# Notebook: a nanobody against a UspA domain protein

The target was a UspA domain protein from Actinomycetes, a member of the universal stress protein family. The binder was a nanobody of 112 residues. Binder residues are numbered sequentially along the chain, not by an antibody scheme.

Target sequence: MAAKRIVVGVDGSEESKRALRWAARQAQLVGAELELITAWDIPVTFGVPVYADDVDLADAARQVLQETVAEVLGERPAVPVRPTVVQGQPARALVEASKDAELLVVGSRGRGGIVGALLGSTSDYCIRHAKCPIVVLHGDRDA

Starting binder sequence: EVQLVESGGGLVQAGGSLRLSCVASGITLRNNFTAWYRQPPGNERDWVATIYGESPSYADSVKGRFTVSRDNAKNTLYLQMNSLEPEDTATYYCWDFSKNIWGQGTLVTVSS

Structure prediction before any mutation:
Amino acid sequence: MAAKRIVVGVDGSEESKRALRWAARQAQLVGAELELITAWDIPVTFGVPVYADDVDLADAARQVLQETVAEVLGERPAVPVRPTVVQGQPARALVEASKDAELLVVGSRGRGGIVGALLGSTSDYCIRHAKCPIVVLHGDRDA
Amino acid sequence: EVQLVESGGGLVQAGGSLRLSCVASGITLRNNFTAWYRQPPGNERDWVATIYGESPSYADSVKGRFTVSRDNAKNTLYLQMNSLEPEDTATYYCWDFSKNIWGQGTLVTVSS
């Protein structure tokens, strides 16, 4: 039997941390591994990419993911964890990963969420396009 | 300066064993995602195993035959390879997630 994999979107927001915590508990219960996905992209202003030589956006994404894992899972995660950093839109990366996943877990909103909206753009897209079951964690629940 | 140096590769007959080492300097492996990848001749680099803390994960093709481990005192990552098959022939690379750096690789050749 192939190992079960649960995919989690991580952007450093409190909602993504709650999603990771829930996903880790679920993975332990069903004997699954976690794949954590953080996306980054080059900012665009007036149609022109913005790039500074002293900024490495990929390194910043790796740092967010590693800090989130340390905060939420500590040094001894109960399940195997695999980090993935991709360039591009987070929603597309998550949908692509869902093709081989048992479950996709996301927060209802991310860092740029509109106050009062039920879903951010990433979770809304994932709900519409995921290739596996999806769990959306709302930020108002205690862990 | 951050460096990863692999060693332990060589020629081994099918069914044999090898232990690879990856010594890190300039970074601490203990609180980091670190991994082994391999590149078969003429092919792309494939994931082999990852370890974070005490939690390893493995590619299906090596599960049950390979074991990844870390010695924190020596700041060294290991890959114990048992029951080697000719398909395991590749250059094996150590990788550090936090700095996205690779070692120079160590060649493993498994003869039939």
């Amino acid at each position: 039997m192939a190992a079960k994999r649960i995919v989690v979107g991580v952007d450093g927001s409190e909602e993504s941390k709650r999603a990771l915590r829930w996903a880790a508990r679920q993975a332990q219960l069903v004997g699954a591994e976690l794949e954590l996905i953080t996306a980054w992209d080059i900012p665009v202003t007036f149609g022109v990419p913005v790039y500074a030589d002293d900024v490495d956006l990929a390194d910043a994404a790796r740092q967010v993911l590693q800090e989130t894992v340390a905060e939420v899972l500590g040094e001894r995660p109960a399940v195997p964890v695999r980090p993935t950093v991709v360039q591009g839109q987070p929603a597309r990366a998550l949908v692509e990963a869902s093709k081989d996943a048992e479950l996709l877990v996301v927060g209802s909103r991310g860092r740029g969420g509109i106050v009062g909206a039920l879903l951010g753009s990433t979770s809304d897209y994932c709900i519409r396009h995921a290739k596996c079951p999806i769990v959306v964690l709302h930020g108002d629940r205690d862990a | 300066e951050v460096q990863l140096v692999e060693s332990g590769g060589g020629l081994v007959q099918a069914g044999g064993s090898l232990r690879l080492s990856c010594v890190a300097s300039g970074i601490t492996l203990r609180n980091n995602f670190t991994a082994w990848y391999r590149q078969p001749p003429g092919n792309e680099r494939d994931w082999v195993a990852t370890i974070y803390g005490e939690s390893p994960s493995y590619a299906d093709s090596v599960k049950g035959r390979f074991t990844v481990s870390r010695d924190n005192a020596k700041n060294t990552l290991y890959l114990q390879m048992n029951s080697l098959e000719p398909e395991d022939t590749a250059t094996y690379y150590c990788w550090d997630f936090s700095k996205n750096i690779w070692g120079q690789g160590t060649l493993v050749t498994v003869s039939s």

Both the structures and the outcomes below are computed, not measured: each verdict on binding rests on how a structure prediction model rated the interface. Whether any of these designs binds in reality is unknown.

In the starting model, the nanobody sat against a helix and neighboring strands and loops of the target. Phe97 in CDR3 lay against target Arg62, Leu65, Pro83 and Val85, while Phe33 in CDR1 covered Val69, Val81 and Pro83. Around this greasy center ran polar contacts. Binder Arg30 formed a salt bridge with target Glu75, Glu54 with Arg76, and framework Lys63 with Glu33. Asn31 and Asn32 both hydrogen-bonded to target Gln66, the first through its backbone. In CDR2, Tyr52 packed against Val69 and Pro77 and reached the backbone of Gly74. Framework Trp47 rested on Arg82.

Each step below was a trial against the working design, meaning the best design so far.

## Step 1: S98Q

Ser98 sits in CDR3, beside Phe97. In the starting design it only grazed target Arg62 and Gln66. The substitution put a longer, uncharged amide side chain there.

After S98Q, the binder was predicted to bind about as before, so the working design kept Ser98. Gln98 lay against target Gln66. The added length apparently gained one modest contact and little else.

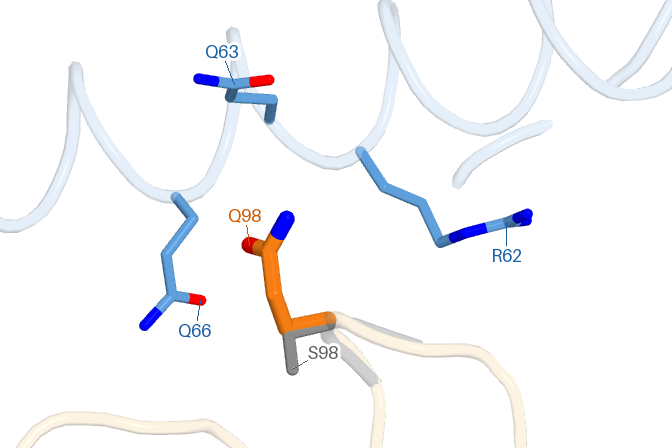
Close-up of S98Q, with the old side chain gray, the new one orange, and target residues Arg62, Gln63 and Gln66 blue. Only one of the repeated predictions is pictured each time, with dashes for its possible hydrogen bonds; the discussion ignores those that don't recur across predictions.

## Step 2: S55Y

Ser55, in CDR2, used its small hydroxyl side chain to hydrogen-bond to the backbone of target Pro77. This substitution replaced it with a large aromatic residue.

Tagged S55Y, the binder was now predicted to bind the target less readily, and Ser55 stayed. The model gave no dependable placement for the variant, so its contacts cannot be read. Size is the likely problem: Tyr also carries a hydroxyl, but on a far bulkier side chain.

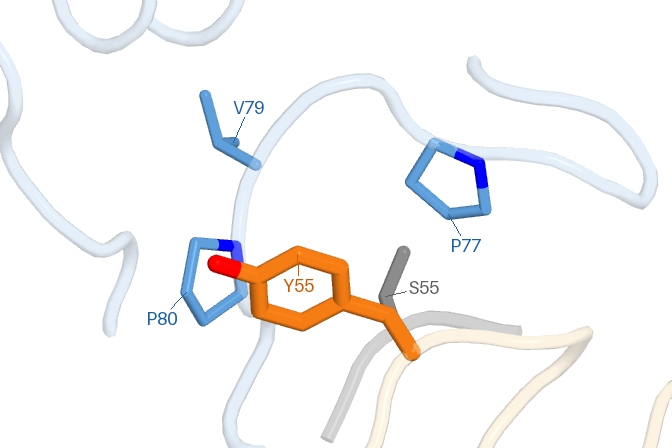
Close-up of S55Y, with target residues Pro77, Val79 and Pro80.

## Step 3: F97Y

Phe97 packed against target Arg62, Leu65, Pro83 and Val85. The change to Tyr kept the aromatic ring and added one hydroxyl.

The entry for F97Y listed its predicted effect on binding as unfavorable, and the working design kept Phe97. No reliable pose was available for Tyr97. A plausible reason is that the added polar group was poorly suited to surroundings made mostly of nonpolar side chains.

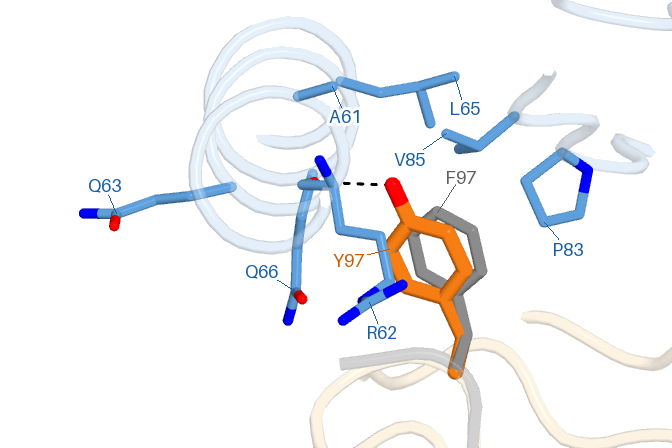
Close-up of F97Y, with target residues including Arg62, Leu65, Gln66, Pro83 and Val85.

## Step 4: N100T

Asn100, near the end of CDR3, lay against target Arg62. Thr is of similar size but swaps the amide for a hydroxyl and a methyl group.

N100T in the binder, when compared with the working design, was predicted to produce looser binding. Asn100 was retained. The variant's interface was not modelled with confidence, so contacts do not explain the result; loss of the polar amide beside Arg62 is one possibility.

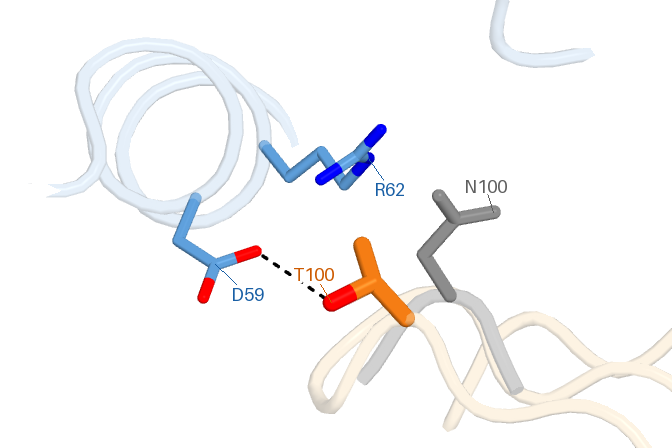
Close-up of N100T, with target residues Asp59 and Arg62.

## Step 5: S55D

This step returned to Ser55 and its hydrogen bond to the backbone of target Pro77. Asp is only a little larger than Ser, but it brings a negative charge.

After S55D, the binder was predicted to bind more loosely, and Ser55 remained in place. Again the model offered no trustworthy position for the new side chain. Since Asp is still fairly small, its charge may be what suited this spot badly.

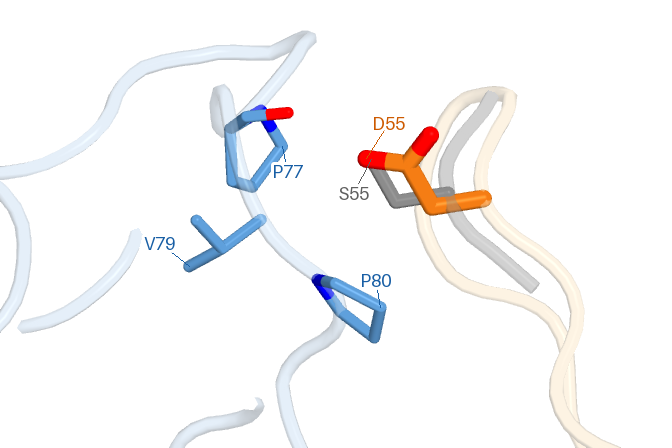
Close-up of S55D, with target residues Pro77, Val79 and Pro80.

## Step 6: S55T with S98R

Two substitutions were made together. At position 55, Ser hydrogen-bonded to the Pro77 backbone; Thr keeps the hydroxyl and adds a methyl. At position 98, Ser made only slight contact with Arg62 and Gln66; Arg is long and positively charged.

Tagged S55T and S98R, the binder was now predicted to bind the target more readily. Both changes entered the working design. Thr55 held the bond to the Pro77 backbone and also packed against Val79 and Pro80, while Arg98 hydrogen-bonded to Gln63 and lay along Gln63 and Gln66. Both residues appear to have added contact, but this step cannot divide the credit between them.

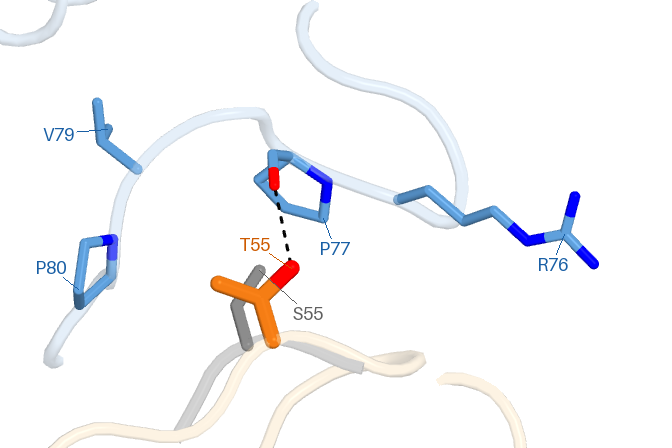
Close-up of the S55T site, with target residues Arg76, Pro77, Val79 and Pro80.

## Step 7: S57G

Ser57, also in CDR2, packed against target Pro80. Gly removes the side chain altogether.

The entry for S57G listed its predicted effect on binding as favorable, and Gly57 was carried forward. The contact with Pro80 shrank to almost nothing, while binder Asp60, a framework residue nearby, now touched target Ala2. Those changes do not clearly account for the gain; the small size of Gly may have let this stretch settle slightly differently.

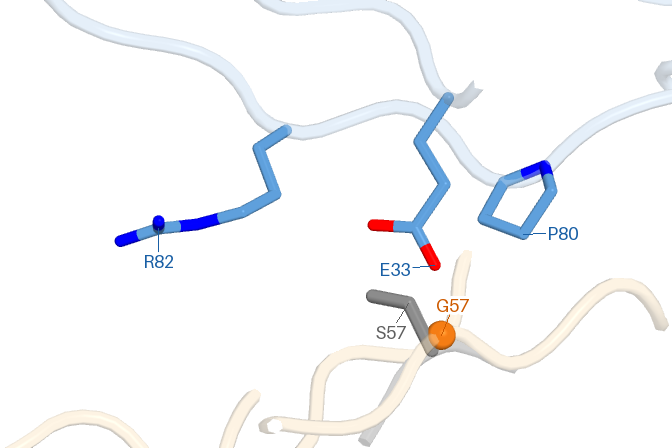
Close-up of S57G, with target residues Glu33, Pro80 and Arg82.

## Step 8: F97I with R98Q

Two neighboring CDR3 residues changed at once. Phe97 still packed against Arg62, Leu65, Pro83 and Val85. Arg98 now formed a salt bridge with target Asp59 and a hydrogen bond to Gln63, and its backbone bonded to Arg62, although its positive charge also sat close to that of Arg62. The replacements were Ile, which is greasy but not aromatic, and uncharged Gln.

F97I and R98Q in the binder, when compared with the working design, were predicted to produce much looser binding. Phe97 and Arg98 both stayed. No confident placement emerged for either new residue. Loss of the ring and loss of the charge could each have contributed, and the pair does not separate them.

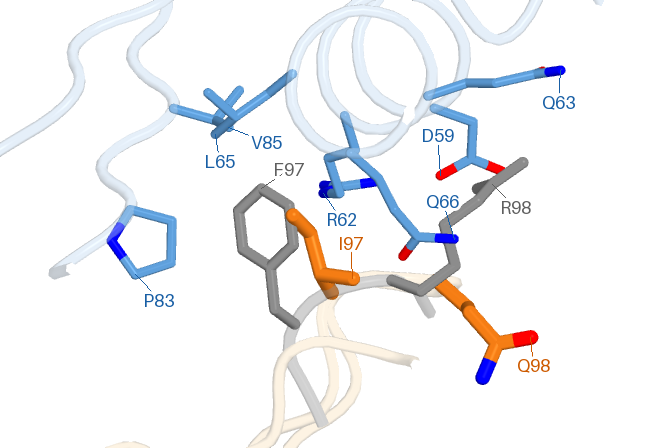
Close-up of F97I and R98Q, with target residues Asp59, Arg62, Gln63, Leu65, Gln66, Pro83 and Val85.

## Step 9: T55Y

Thr55 hydrogen-bonded to the backbone of target Pro77 and packed against the same residue. Tyr was now tried here against the improved background.

After T55Y, the binder was predicted to bind far more loosely, and Thr55 was kept. The pose was too uncertain to interpret. As with S55Y, the bulk of the aromatic side chain is the simplest explanation.

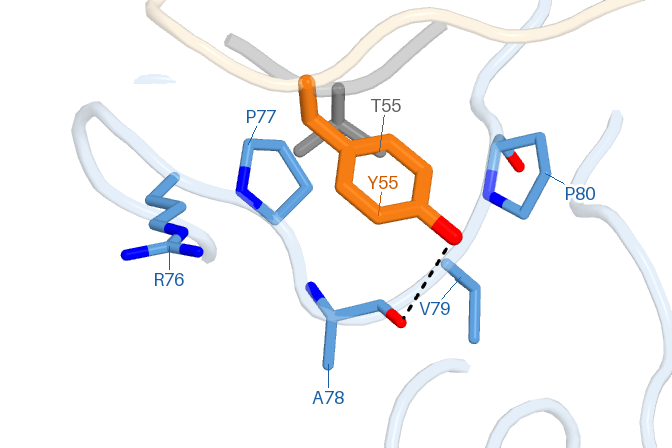
Close-up of T55Y, with target residues Arg76, Pro77, Ala78, Val79 and Pro80.

## Step 10: F97N

Phe97 kept its contacts with Arg62, Leu65, Pro83 and Val85. Asn is smaller and polar.

Tagged F97N, the binder was now predicted to bind the target much less readily, so Phe97 stayed. The variant had no well-defined modelled position. A polar amide probably could not replace the ring's nonpolar contact with Leu65, Pro83 and Val85.

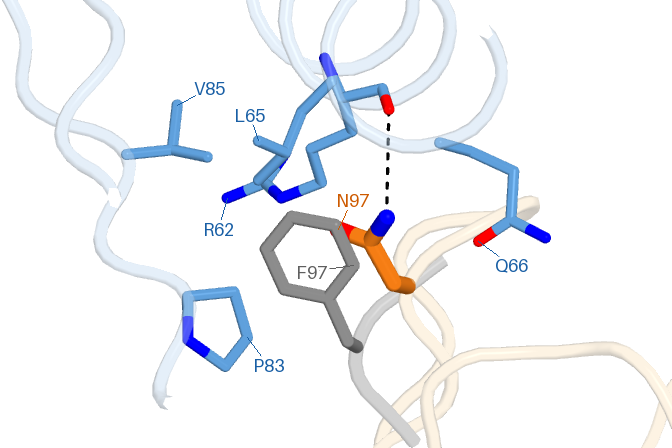
Close-up of F97N, with target residues Arg62, Leu65, Gln66, Pro83 and Val85.

## Step 11: F97S

The same Phe97 contacts were at stake. Ser is smaller still, leaving only a short hydroxyl side chain.

The entry for F97S listed its predicted effect on binding as strongly unfavorable, and the working design was unchanged. The model did not place Ser97 reliably. Its side chain is likely too small and too polar to cover the surface that Phe97 covered.

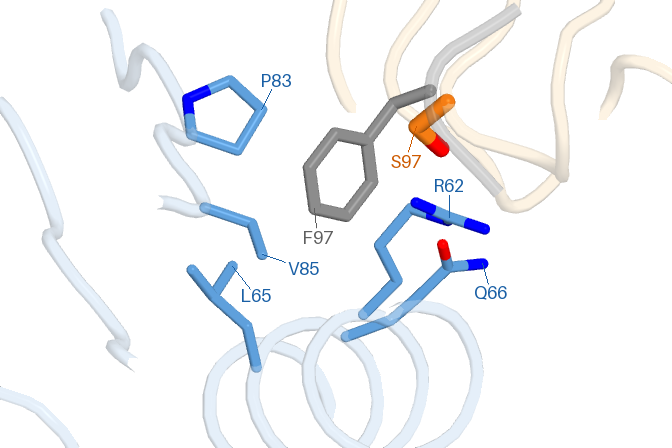
Close-up of F97S, the variant laid onto the earlier design's pose, with target residues Arg62, Leu65, Gln66, Pro83 and Val85.

## Step 12: F97D

Here Phe97 was exchanged for Asp, a small residue with a negative charge. One of the target residues Phe97 touched, Arg62, is positively charged; Leu65, Pro83 and Val85 are nonpolar.

F97D in the binder, when compared with the working design, was predicted to produce much looser binding. Phe97 was kept once more. No usable pose was obtained. Any attraction to Arg62 evidently did not make up for the ring, perhaps because a charge is costly beside nonpolar residues.

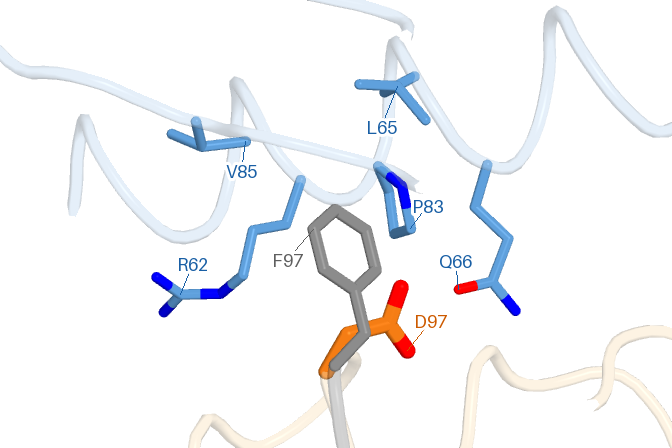
Close-up of F97D, the variant laid onto the earlier design's pose, with target residues Arg62, Leu65, Gln66, Pro83 and Val85.

## Step 13: Y52W

Tyr52, in CDR2, packed against target Val69 and Pro77. Trp offers a larger aromatic surface.

After Y52W, the binder was predicted to bind tighter, and Trp52 joined the working design. It packed against Gln66, Val69, Ala70 and Pro77 and hydrogen-bonded to the backbone of Gly74. In CDR1, Asn32 now packed on Gln66, and the backbone of Phe33 bonded to it. The broader ring system likely helped by covering more of the target.

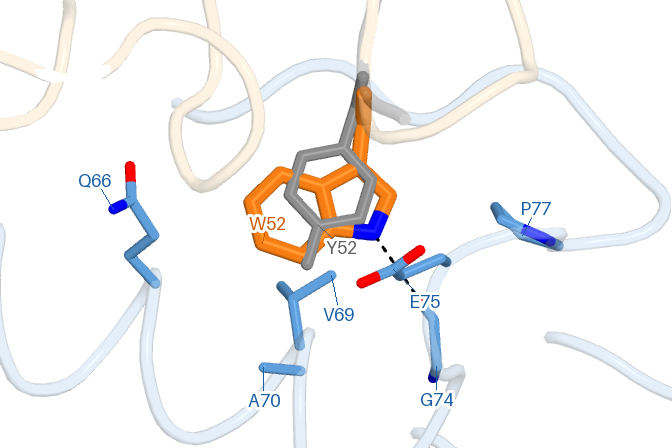
Close-up of Y52W, with target residues including Gln66, Val69, Ala70, Gly74 and Pro77.

## Step 14: R98S

Arg98 was changed alone, back to the original Ser. It had held the salt bridge with Asp59, the hydrogen bond to Gln63, the backbone bond to Arg62, and packing on Gln63 and Gln66.

Tagged R98S, the binder was now predicted to bind the target less readily, and Arg98 stayed. Ser98 only skimmed Asp59, Arg62 and Gln66. Elsewhere, Phe33 picked up contact with Leu65, while Asn31 lost its backbone bond to Gln66. Losing a long, charged side chain near Asp59 is the likely cause.

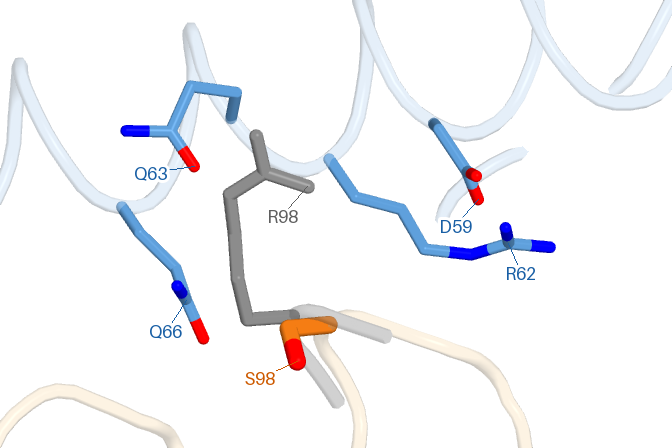
Close-up of R98S, with target residues Asp59, Arg62, Gln63 and Gln66.

## Step 15: N31R

Asn31, in CDR1, met target Gln66 through a backbone hydrogen bond. The substitution introduced a long, positively charged side chain.

The entry for N31R listed its predicted effect on binding as favorable, and Arg31 was carried forward. The listed contact did not change: the same backbone bond to Gln66. The contacts therefore do not explain the gain, though a positive charge in the neighborhood of acidic Glu75 may have helped.

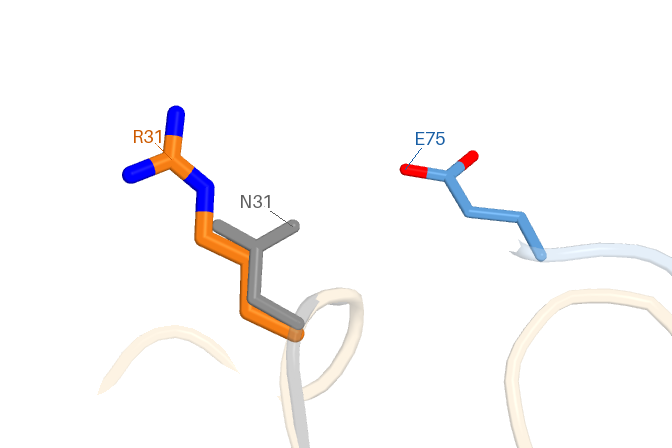
Close-up of N31R, with target residue Glu75.

## Step 16: R98Y

Arg98 still bridged to Asp59, bonded to Gln63 and, through its backbone, to Arg62, and packed on Gln63 and Gln66. Tyr keeps some length but has no charge.

R98Y in the binder, when compared with the working design, was predicted to produce much looser binding, so Arg98 remained. Tyr98 still packed on Gln63 and Gln66, but the salt bridge and hydrogen bonds were gone. Packing alone seems not to have compensated for them.

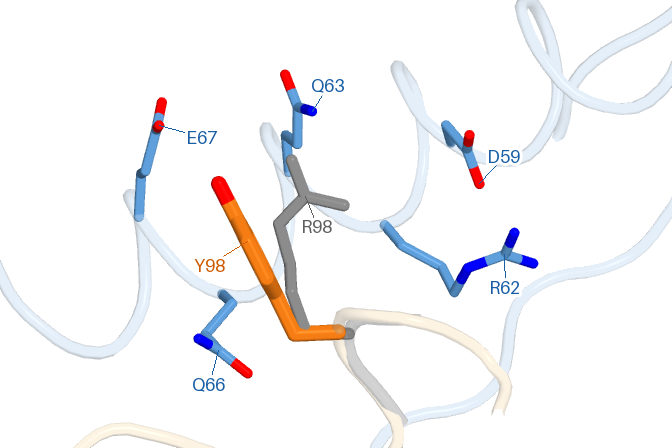
Close-up of R98Y, with target residues Asp59, Arg62, Gln63, Gln66 and Glu67.

## Step 17: R31K

Arg31 made its backbone hydrogen bond to Gln66. Lys preserves the positive charge with a different end group.

After R31K, the binder was predicted to bind about as before, and the working design kept Arg31. The backbone bond survived, while Phe33 and Phe97 each lost contact with Gln66. The shared positive charge may be why the two residues performed alike.

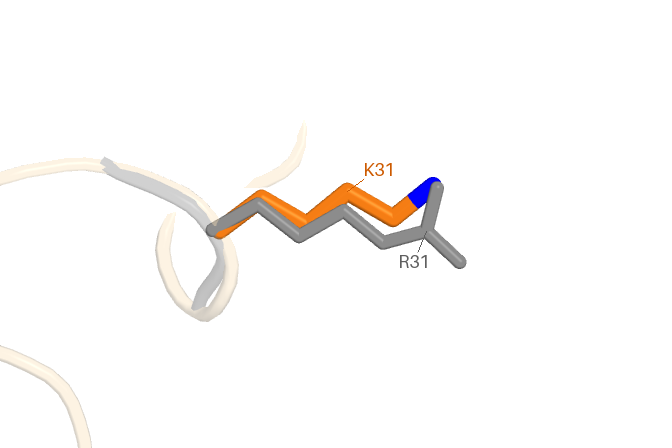
Close-up of R31K, where no target residue is close enough to be drawn.

## The final design

The best design was the one reached at step 15, carrying N31R, Y52W, S55T, S57G and S98R. It was predicted to bind far better than the starting nanobody, with a confidently modelled interface.

Final binder sequence: EVQLVESGGGLVQAGGSLRLSCVASGITLRRNFTAWYRQPPGNERDWVATIWGETPGYADSVKGRFTVSRDNAKNTLYLQMNSLEPEDTATYYCWDFRKNIWGQGTLVTVSS

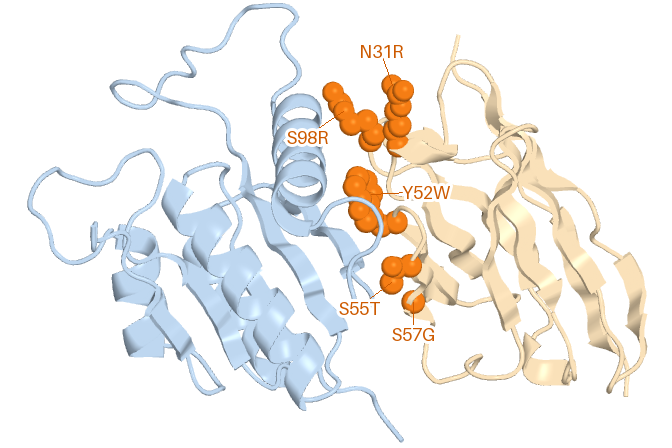
The whole final complex, target pale blue and binder pale orange, with the side chains that differ from the start shown as orange spheres.

## What this target wants from a binder

The predictions favor a large aromatic center with polar and charged contacts around it. Position 97 calls for Phe, set against target Arg62, Leu65, Pro83 and Val85. Tyr was predicted to be worse, and Asn, Ser and Asp far worse; Ile also failed badly, but only alongside a change at 98. Polar or small residues are best avoided there.

Position 52 favors a broad aromatic, with Trp predicted to be better than Tyr against Val69, Ala70 and Pro77. Position 98 favors Arg, which can pair with Asp59 and reach Gln63; Ser and Tyr were both predicted to be weaker in its place. At position 55, a small hydroxyl residue suits the Pro77 backbone, whereas Tyr and Asp did not. Thr arrived together with Arg98, so its own advantage over Ser remains unproven.

Position 31 appears to favor a positive charge, Arg or Lys, and position 57 favors Gly over Ser, though the contacts explain neither well. Asn100 beside Arg62 is better kept than changed to Thr. Arg30 with Glu75 and Lys63 with Glu33 were never varied, but both salt bridges persisted in the final model and are reasonable to preserve.